# Side-chain replacements in a nanobody against a bacterial PIN domain-containing protein

Target, a bacterial PIN domain-containing protein: MNGIADTGFLVAFAARRDRFFPWAHALAERVEEPLLTCEPVLAEAAFHLRNSALVLRMLETGLVRVAFAIESHQSRLTALAKRYADQAPDLADLCLIRLSELHPKLPVITVDGDFRVYRRNGREAIPVIMPPGR

Starting nanobody, numbered sequentially along the chain: EVQLVESGGGLVQAGGSLRLSCAASGSISGILLMGWYRQAPGKQRVVVASISSNGKTAYSNSVKGRFTISRDNAKNTVYLQMNSLKPEDTAVYYCWLQRLTGAQYWGQGTQVTVSS

Folding the sequences together gives this model.
């Protein structure tokens, strides 16, 4: 299967002490590379891992590919930010919602249960893959 | 649609061993992952071991080398062999199953208590 990678998955995959590391590593054996993502996700992952070189290696090895240009989707991202203002989504969340609209058969792979509140294309549920228990 | 039943928990002295079992029943097609997570009172849950549908295993750093996950496909059962147990391993252990669709299931949990 293929998918869209959120920050939490990349961190769990790369950080051996992450509480979801065994889930992320076992899942990575079952996904088709590259996973699609966006630059805000990569920036967040580099911050949490304290390791920009590691995130750049994820691009180099083909674990992930940047499949999103914010400037090409600016009006839709602005509309999403307005619609979900009460959830205070970060820019990565908005980009991932839009990526899900562009790739409707791909799940978003995330550790963040709050991502379930978002909808795409109006009221459509976003398919997600999450660690056990949430 | 899927029921998971854990067994094999109990009280054990530090350095001892336990084997947890998880029997899966119901509609068990399309499995992506199975595994074990644990949660101690007041702590966040931690995934301790995972096994993919093609048999690949992964372990948390805290249990690697001490715990072994395995599967019996004929019985639809997943096992966790826990050796060299430490008081820090004290928790409720939950079996979980994740489908290719993203759907997840977990059991009621089994208590493991490791005394010093």
């Amino acid at each position: 299967m293929n998918g869209i990678a959120d920050t939490g998955f990349l961190v769990a995959f790369a950080a051996r002490r992450d509480r979801f590391f065994p889930w992320a590593h076992a899942l990575a054996e079952r996904v088709e590379e590259p996973l699609l993502t966006c630059e805000p996700v990569l920036a967040e992952a580099a911050f949490h891992l304290r390791n920009s070189a590691l995130v750049l290696r994820m691009l180099e090895t083909g674990l992930v590919r940047v499949a999103f240009a914010i400037e090409s989707h600016q009006s839709r991202l602005t509309a999403l930010a307005k619609r979900y203002a009460d959830q205070a989504p970060d820019l990565a969340d908005l980009c991932l919602i839009r990526l899900s609209e562009l790739h409707p058969k791909l799940p978003v792979i995330t550790v963040d249960g709050d991502f379930r509140v978002y909808r795409r294309n109006g009221r459509e549920a976003i398919p997600v893959i999450m660690p056990p228990g949430r | 649609e899927v029921q998971l039943v854990e067994s094999g928990g109990g009280l054990v002295q530090a350095g001892g061993s336990l084997r947890l079992s998880c029997a899966a029943s119901g509609s068990i097609s399309g499995i992506l992952l199975m595994g074990w997570y644990r949660q101690a009172p007041g702590k966040q849950r931690v995934v301790v071991a995972s096994i993919s549908s093609n048999g690949k295993t992964a372990y948390s750093n805290s249990v690697k080398g001490r715990f072994t996950i395995s599967r019996d496909n004929a019985k639809n059962t997943v096992y966790l062999q826990m050796n060299s147990l430490k008081p820090e391993d004290t928790a409720v252990y939950y079996c979980w199953l994740q489908r290719l669709t993203g759907a997840q299931y977990w059991g009621q949990g089994t208590q493991v208590t490791v005394s010093s």

Every structure and every verdict on binding here comes from prediction, and none from measurement.

## S52R

Ser52, in the nanobody's CDR2, rests against the target's Arg30, and this variant replaces it with a long, positively charged arginine. Compared with the starting design, S52R is predicted to reduce affinity sharply.

The variant has no reliable binding pose from which to read contacts. Crowding is a plausible cause, as is repulsion between the new arginine and the target's Arg30. The starting design remains the parent, the best design so far and the basis for the next variant.

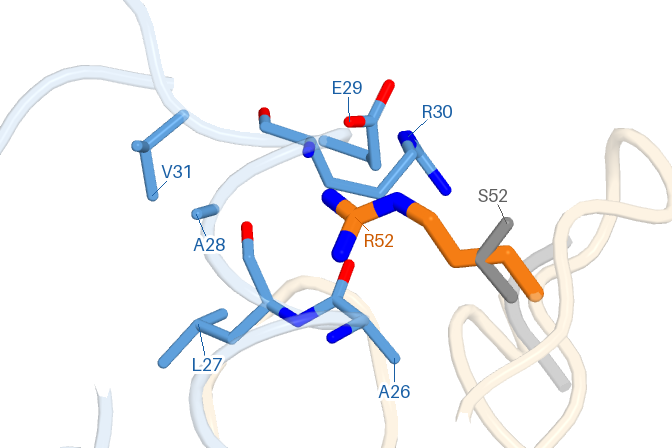
S52R laid onto the parent's pose, with the old side chain in gray, the new one in orange and target residues Ala26 to Val31 in blue. Each close-up shows one of several predicted models, with close polar atoms joined by dashes; some don't hold up in repeat predictions, and the text doesn't count them.

## S52T

The same serine beside the target's Arg30 now becomes threonine, which keeps the hydroxyl and adds a methyl group. This replacement within CDR2 favors predicted binding.

Thr52 touches the target's Ala26 as well as Arg30, and in CDR1 the nanobody's Ile31 and Leu32 gain backbone hydrogen bonds to Arg30. The methyl group may fill a small gap against the target helix and help the neighboring loop settle. S52T is carried forward.

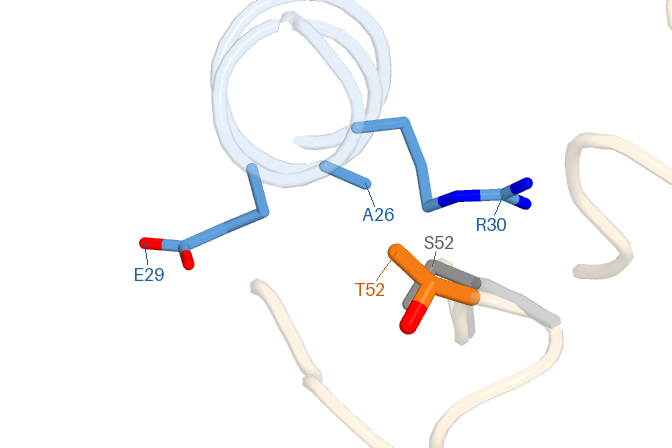
S52T with target residues Ala26, Glu29 and Arg30.

## T52W

The parent's Thr52, lying against the target's Ala26 and Arg30, is replaced with tryptophan, the largest aromatic residue. The computed verdict on T52W is a probable impairment, and a large one.

No dependable pose emerges. Since both arginine and uncharged tryptophan fare badly here, size is the simplest shared explanation: position 52 probably sits too close to the helix for a big side chain. The parent keeps Thr52.

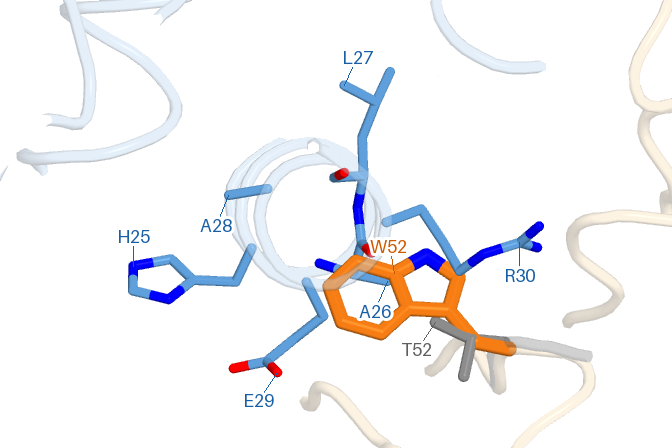
T52W laid onto the parent's pose, with target residues His25 to Arg30.

## T101I

Thr101, in CDR3, only grazes the target's Val128. Isoleucine keeps its branched shape but is larger and has no hydroxyl. For the T101I variant, predicted affinity falls steeply relative to the parent.

The nanobody can no longer be placed on the target with confidence, and so marginal a contact does not explain so large a loss. Threonine might matter to the shape of CDR3 itself. Thr101 stays.

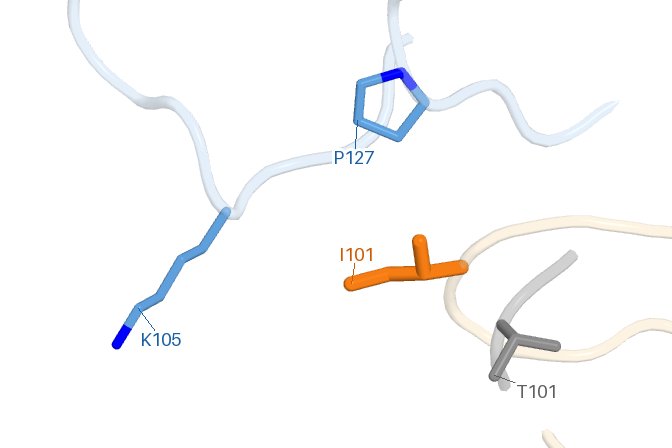
T101I with target residues Lys105 and Pro127.

## L33N

Leu33, in CDR1, nestles against Trp23, Ala26 and Leu27 on the target helix. Asparagine is similar in size but ends in a polar amide. Versus the parent, L33N is expected to bind far worse.

The prediction offers no trustworthy pose. This face of the helix is hydrophobic, so an amide would probably give up its water without finding good hydrogen-bond partners in return. Leu33 is retained.

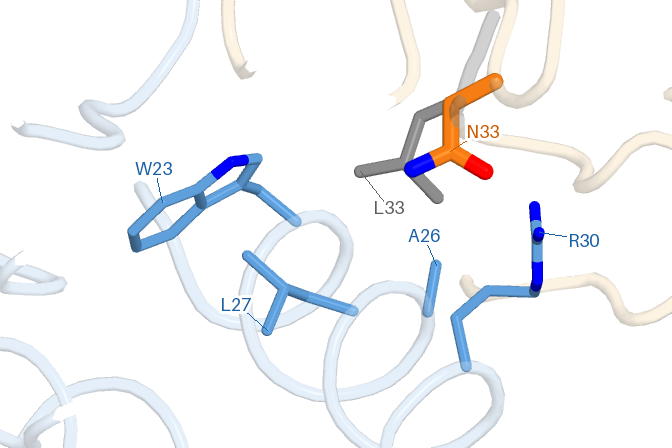
L33N laid onto the parent's pose, with target residues Trp23, Ala26, Leu27 and Arg30.

## Q104N

Gln104, in CDR3, hydrogen-bonds to the backbone of a target loop at Met130, Pro131 and Gly133. Asparagine carries the same amide on a chain one carbon shorter. Compared with the parent, Q104N is predicted to enhance affinity.

Asn104 keeps the bonds to the target's Met130 and Pro131 and lets go of Gly133, so the contacts alone do not account for the gain. A shorter side chain may lose less freedom on binding, or may fit more easily beside the loop. The parent now carries S52T+Q104N.

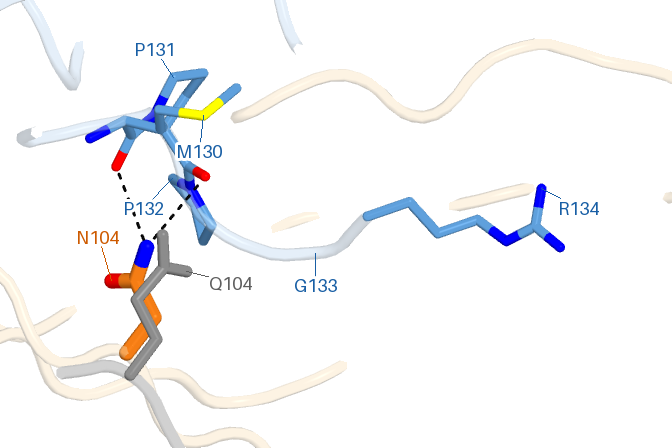
Q104N with target residues Met130 to Arg134.

## S50I

Ser50, in CDR2, forms a hydrogen bond with the backbone of the target's Pro22. Isoleucine puts a branched hydrocarbon in place of this small polar side chain. In the model, S50I favors binding to the target.

Ile50 presses against the target's Trp23 and Ala26, and contacts shift elsewhere. The nanobody's Leu32 reaches target Ile129, its Leu100 meets target Met1, and its Asn61 hydrogen-bonds to the backbone of target Arg16. In the framework, Tyr37 parts from target Gly133, while Gln44 loses its packing and Arg45 its backbone hydrogen bond with target Arg19.

Covering the hydrophobic face of the helix seems to be worth more than the serine's hydrogen bond, though the wider shifts may contribute. The parent becomes S50I+S52T+Q104N.

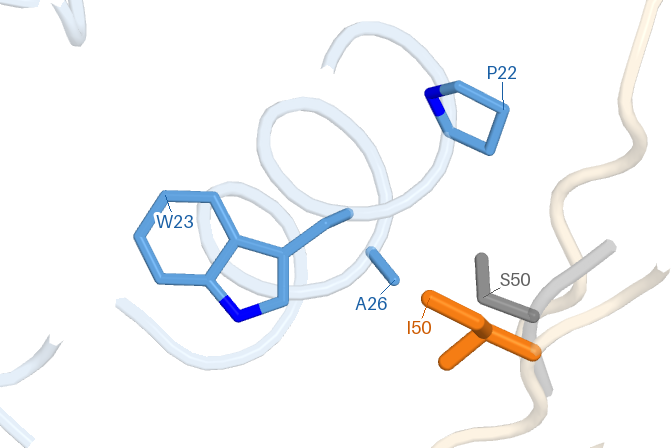
S50I with target residues Pro22, Trp23 and Ala26.

## A58F

Ala58, in CDR2, touches the target's Pro22, and phenylalanine extends it with an aromatic ring. The prediction for A58F is a probable wash.

Phe58 reaches the target's His25 and Ala26 in addition to Pro22. There appears to be room for the ring, but a broader contact does not necessarily bring a net benefit. The parent keeps Ala58.

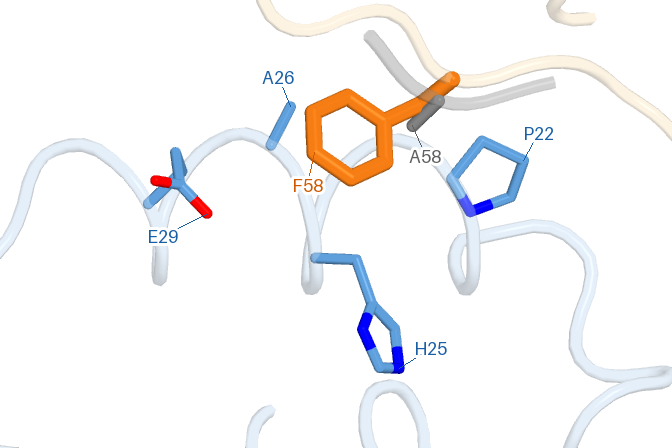
A58F with target residues Pro22, His25, Ala26 and Glu29.

## A58S

The same alanine next to the target's Pro22 now gains a hydroxyl by becoming serine. For the A58S variant, computed affinity stays about level with the parent's.

Ser58 still lies against target Pro22 and adds a hydrogen bond to its backbone. That bond may only repay the cost of taking both partners out of water. Together with A58F, this suggests a tolerant position, and Ala58 stays.

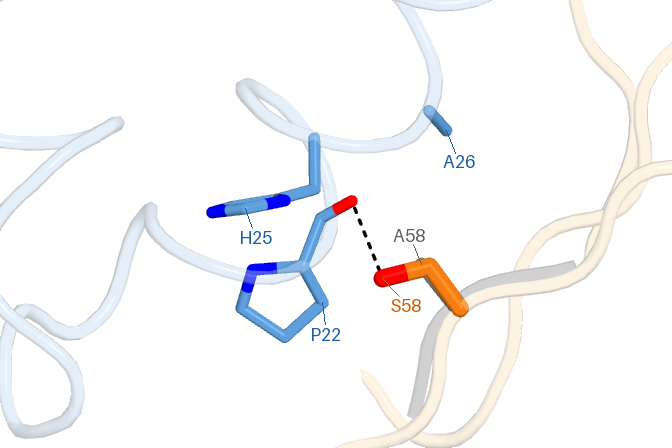
A58S with target residues Pro22, His25 and Ala26.

## N54S

Asn54, in CDR2, makes only glancing contact with the target's Glu29 and Arg30. Serine is smaller and still polar. Versus the parent, N54S is predicted to bind about equally well.

Ser54 has no consistent contact with the target, and the nanobody's Thr52 loses touch with target Ala26. Asn54 probably contributes little from the rim of the interface, so little is lost by shortening it. The parent is unchanged.

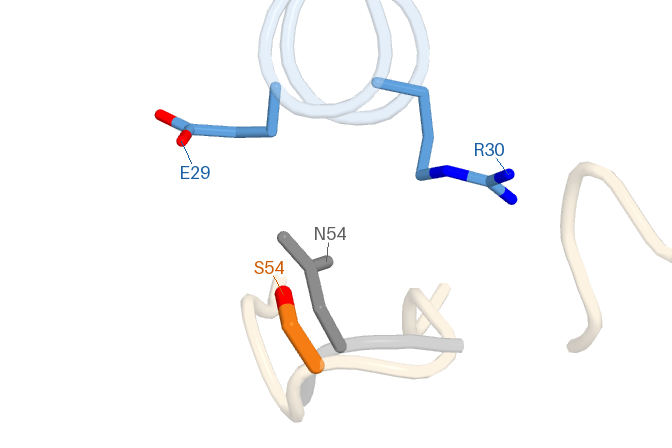
N54S with target residues Glu29 and Arg30.

## T52S

Thr52 sits against the target's Ala26 and Arg30. This replacement restores the original serine, now alongside Ile50 and Asn104 in the nanobody. Compared with the parent, T52S is predicted to roughly preserve affinity.

Ser52 touches only the target's Arg30. The nanobody's Leu32 loses its backbone hydrogen bond to Arg30 but meets target Leu27, while its Asn54 leans on Arg30 and bonds to the backbone of target Glu29.

The methyl group that helped earlier now seems dispensable, perhaps because Ile50 also covers target Ala26, or because the new contacts compensate. A replacement's value can depend on the rest of the sequence. With no gain from reverting, the parent keeps Thr52.

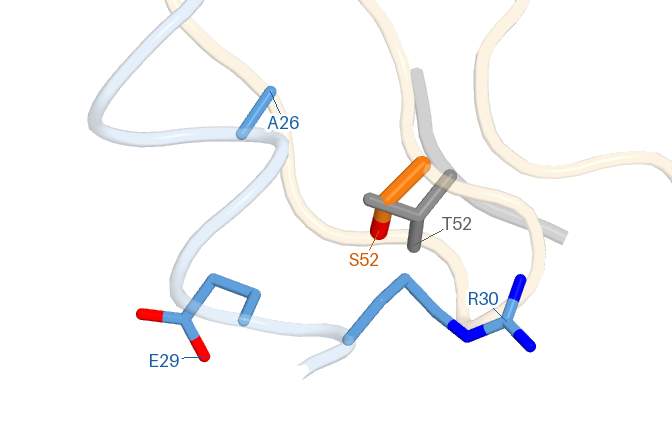
T52S with target residues Ala26, Glu29 and Arg30.

## I50F

Ile50 fits against the target's Trp23 and Ala26. Phenylalanine is also hydrophobic, but longer, with a flat, rigid ring. This replacement within CDR2 strongly disfavors modelled binding.

No convincing pose is found. The space that accepts serine and suits isoleucine is probably too tight, or unsuitably shaped, for a ring. Ile50 remains in the parent.

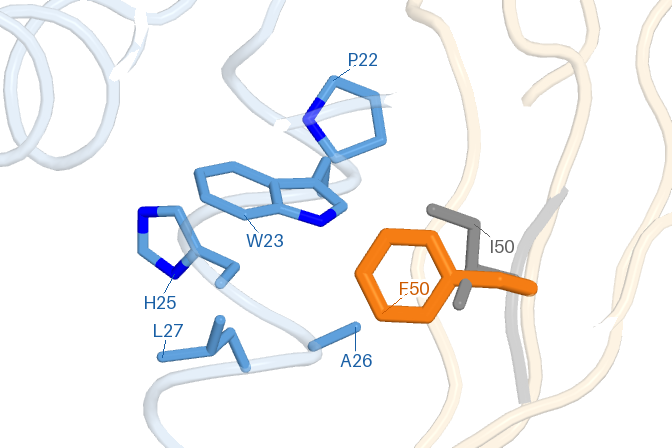
I50F laid onto the parent's pose, with target residues Pro22, Trp23, His25, Ala26 and Leu27.

## L33F

In the current parent, Leu33 contacts the target's Ala26 and Leu27. Phenylalanine keeps the position hydrophobic while adding bulk. The computed call on L33F is probably no real change.

Phe33 holds those contacts and reaches target Trp23. Meanwhile the nanobody's Ile31 and Leu32 lose their backbone hydrogen bonds to target Arg30, and Leu32 separates from target Ile129. The extra packing may be offset by this disturbance of CDR1. The parent keeps Leu33.

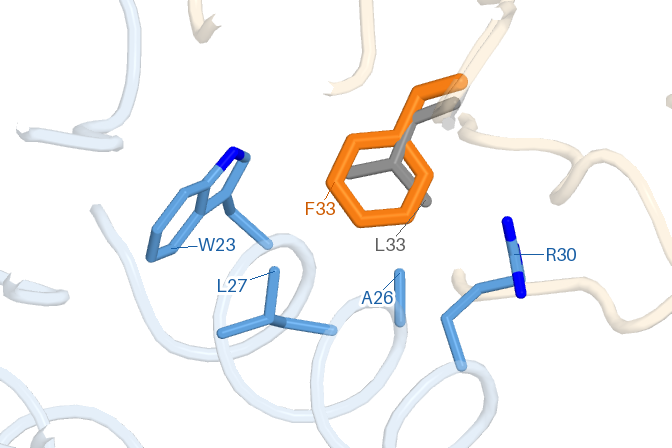
L33F with target residues Trp23, Ala26, Leu27 and Arg30.

## L33A

Here Leu33, with its contacts to the target's Ala26 and Leu27, is cut back to a methyl group. For the L33A variant, expected affinity falls far below the parent's.

Ala33 makes no lasting contact with the target, and neighboring Leu32 comes away from target Met1 and Ile129. The nanobody's Ile50 gains contact with target Pro22 and its Asn54 bonds to the backbone of target Glu29, but these evidently do not compensate. Position 33 seems to need enough hydrophobic bulk to reach the helix. The variant is set aside.

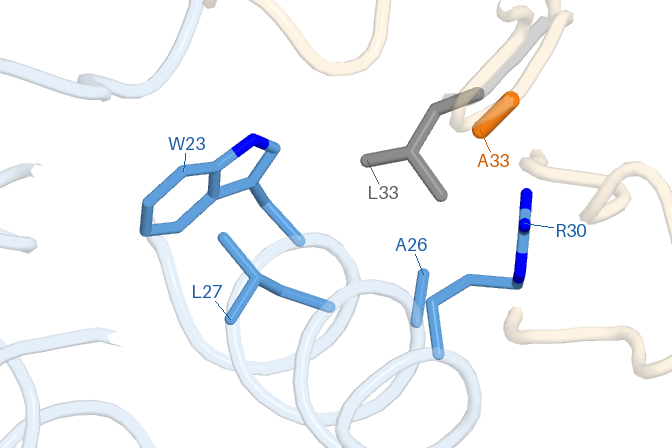
L33A with target residues Trp23, Ala26, Leu27 and Arg30.

## L33P

Leu33, still resting on the target's Ala26 and Leu27, now becomes proline, whose nonpolar side chain closes back onto the backbone. Versus the parent, L33P is predicted to bind much worse.

The pose is too uncertain to interpret. Proline probably lacks leucine's reach, and its restricted backbone and missing amide hydrogen may also distort CDR1. Leu33 stays.

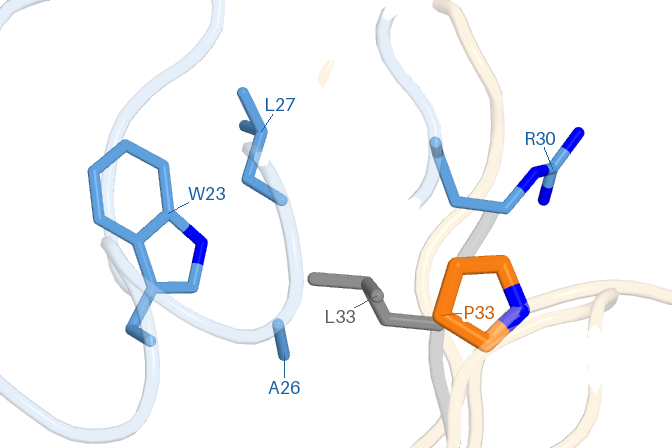
L33P laid onto the parent's pose, with target residues Trp23, Ala26, Leu27 and Arg30.

## L32N

Leu32, in CDR1, lies among the target's Met1, Arg30 and Ile129 and makes a backbone hydrogen bond to Arg30. Asparagine offers a polar side chain of similar size. Compared with the parent, L32N is predicted to reduce affinity.

Asn32 keeps no stable contact with the target. The nanobody's Ile31 trades its backbone hydrogen bond to target Arg30 for packing, its Asn54 gains packing and a hydrogen bond with Arg30, and its Asn61 loses the bond to target Arg16. Lost hydrophobic packing is the likeliest cause, since L33F gives up the backbone bonds to Arg30 at no net cost. The parent keeps Leu32.

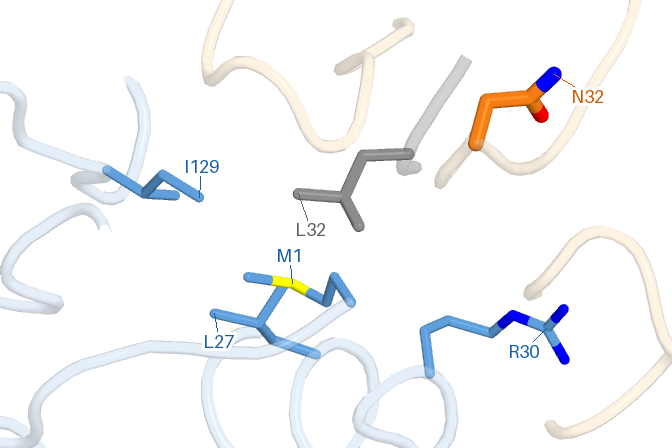
L32N with target residues Met1, Leu27, Arg30 and Ile129.

## S50I+S52T+Q104N

The best design overall carries S50I+S52T+Q104N. It is predicted to bind far better than the starting nanobody, and its interface is modelled with confidence.

Final sequence: EVQLVESGGGLVQAGGSLRLSCAASGSISGILLMGWYRQAPGKQRVVVAIITSNGKTAYSNSVKGRFTISRDNAKNTVYLQMNSLKPEDTAVYYCWLQRLTGANYWGQGTQVTVSS

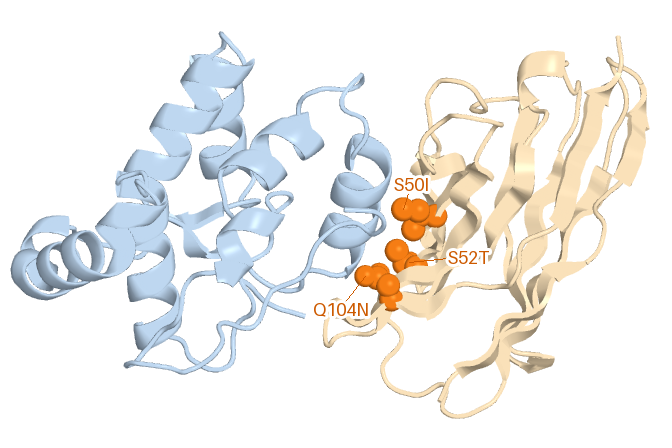
The whole final complex, with the target in pale blue, the nanobody in pale orange and the side chains of S50I+S52T+Q104N as orange spheres.

## What this target wants from a binder

The predictions favor well-fitted hydrophobic side chains against the target helix at Trp23, Ala26 and Leu27. On the nanobody, that means isoleucine at position 50 and leucine at 33, where phenylalanine does about as well. Leucine at 32 extends the packing to the target's Met1 and Ile129. Position 52, beside target Arg30, does best when small, with threonine and serine comparable in the final setting.

At the target loop around Met130 to Pro132, the predictions favor asparagine over glutamine at nanobody position 104. In the final model, Asn104 rests against target Pro132, as do the nanobody's Tyr37, Trp96 and Trp106, while its Gln98 hydrogen-bonds to target Trp23 and the Met130 backbone. No variant tests those aromatic residues or Gln98.

The predictions argue against bulky residues at nanobody position 52, phenylalanine at 50, asparagine at 32 or 33, alanine or proline at 33, and isoleucine in place of Thr101. Positions 54 and 58 accept the replacements tried without gain. Overall, they favor matching each side chain's size and polarity to its site over simply adding contacts.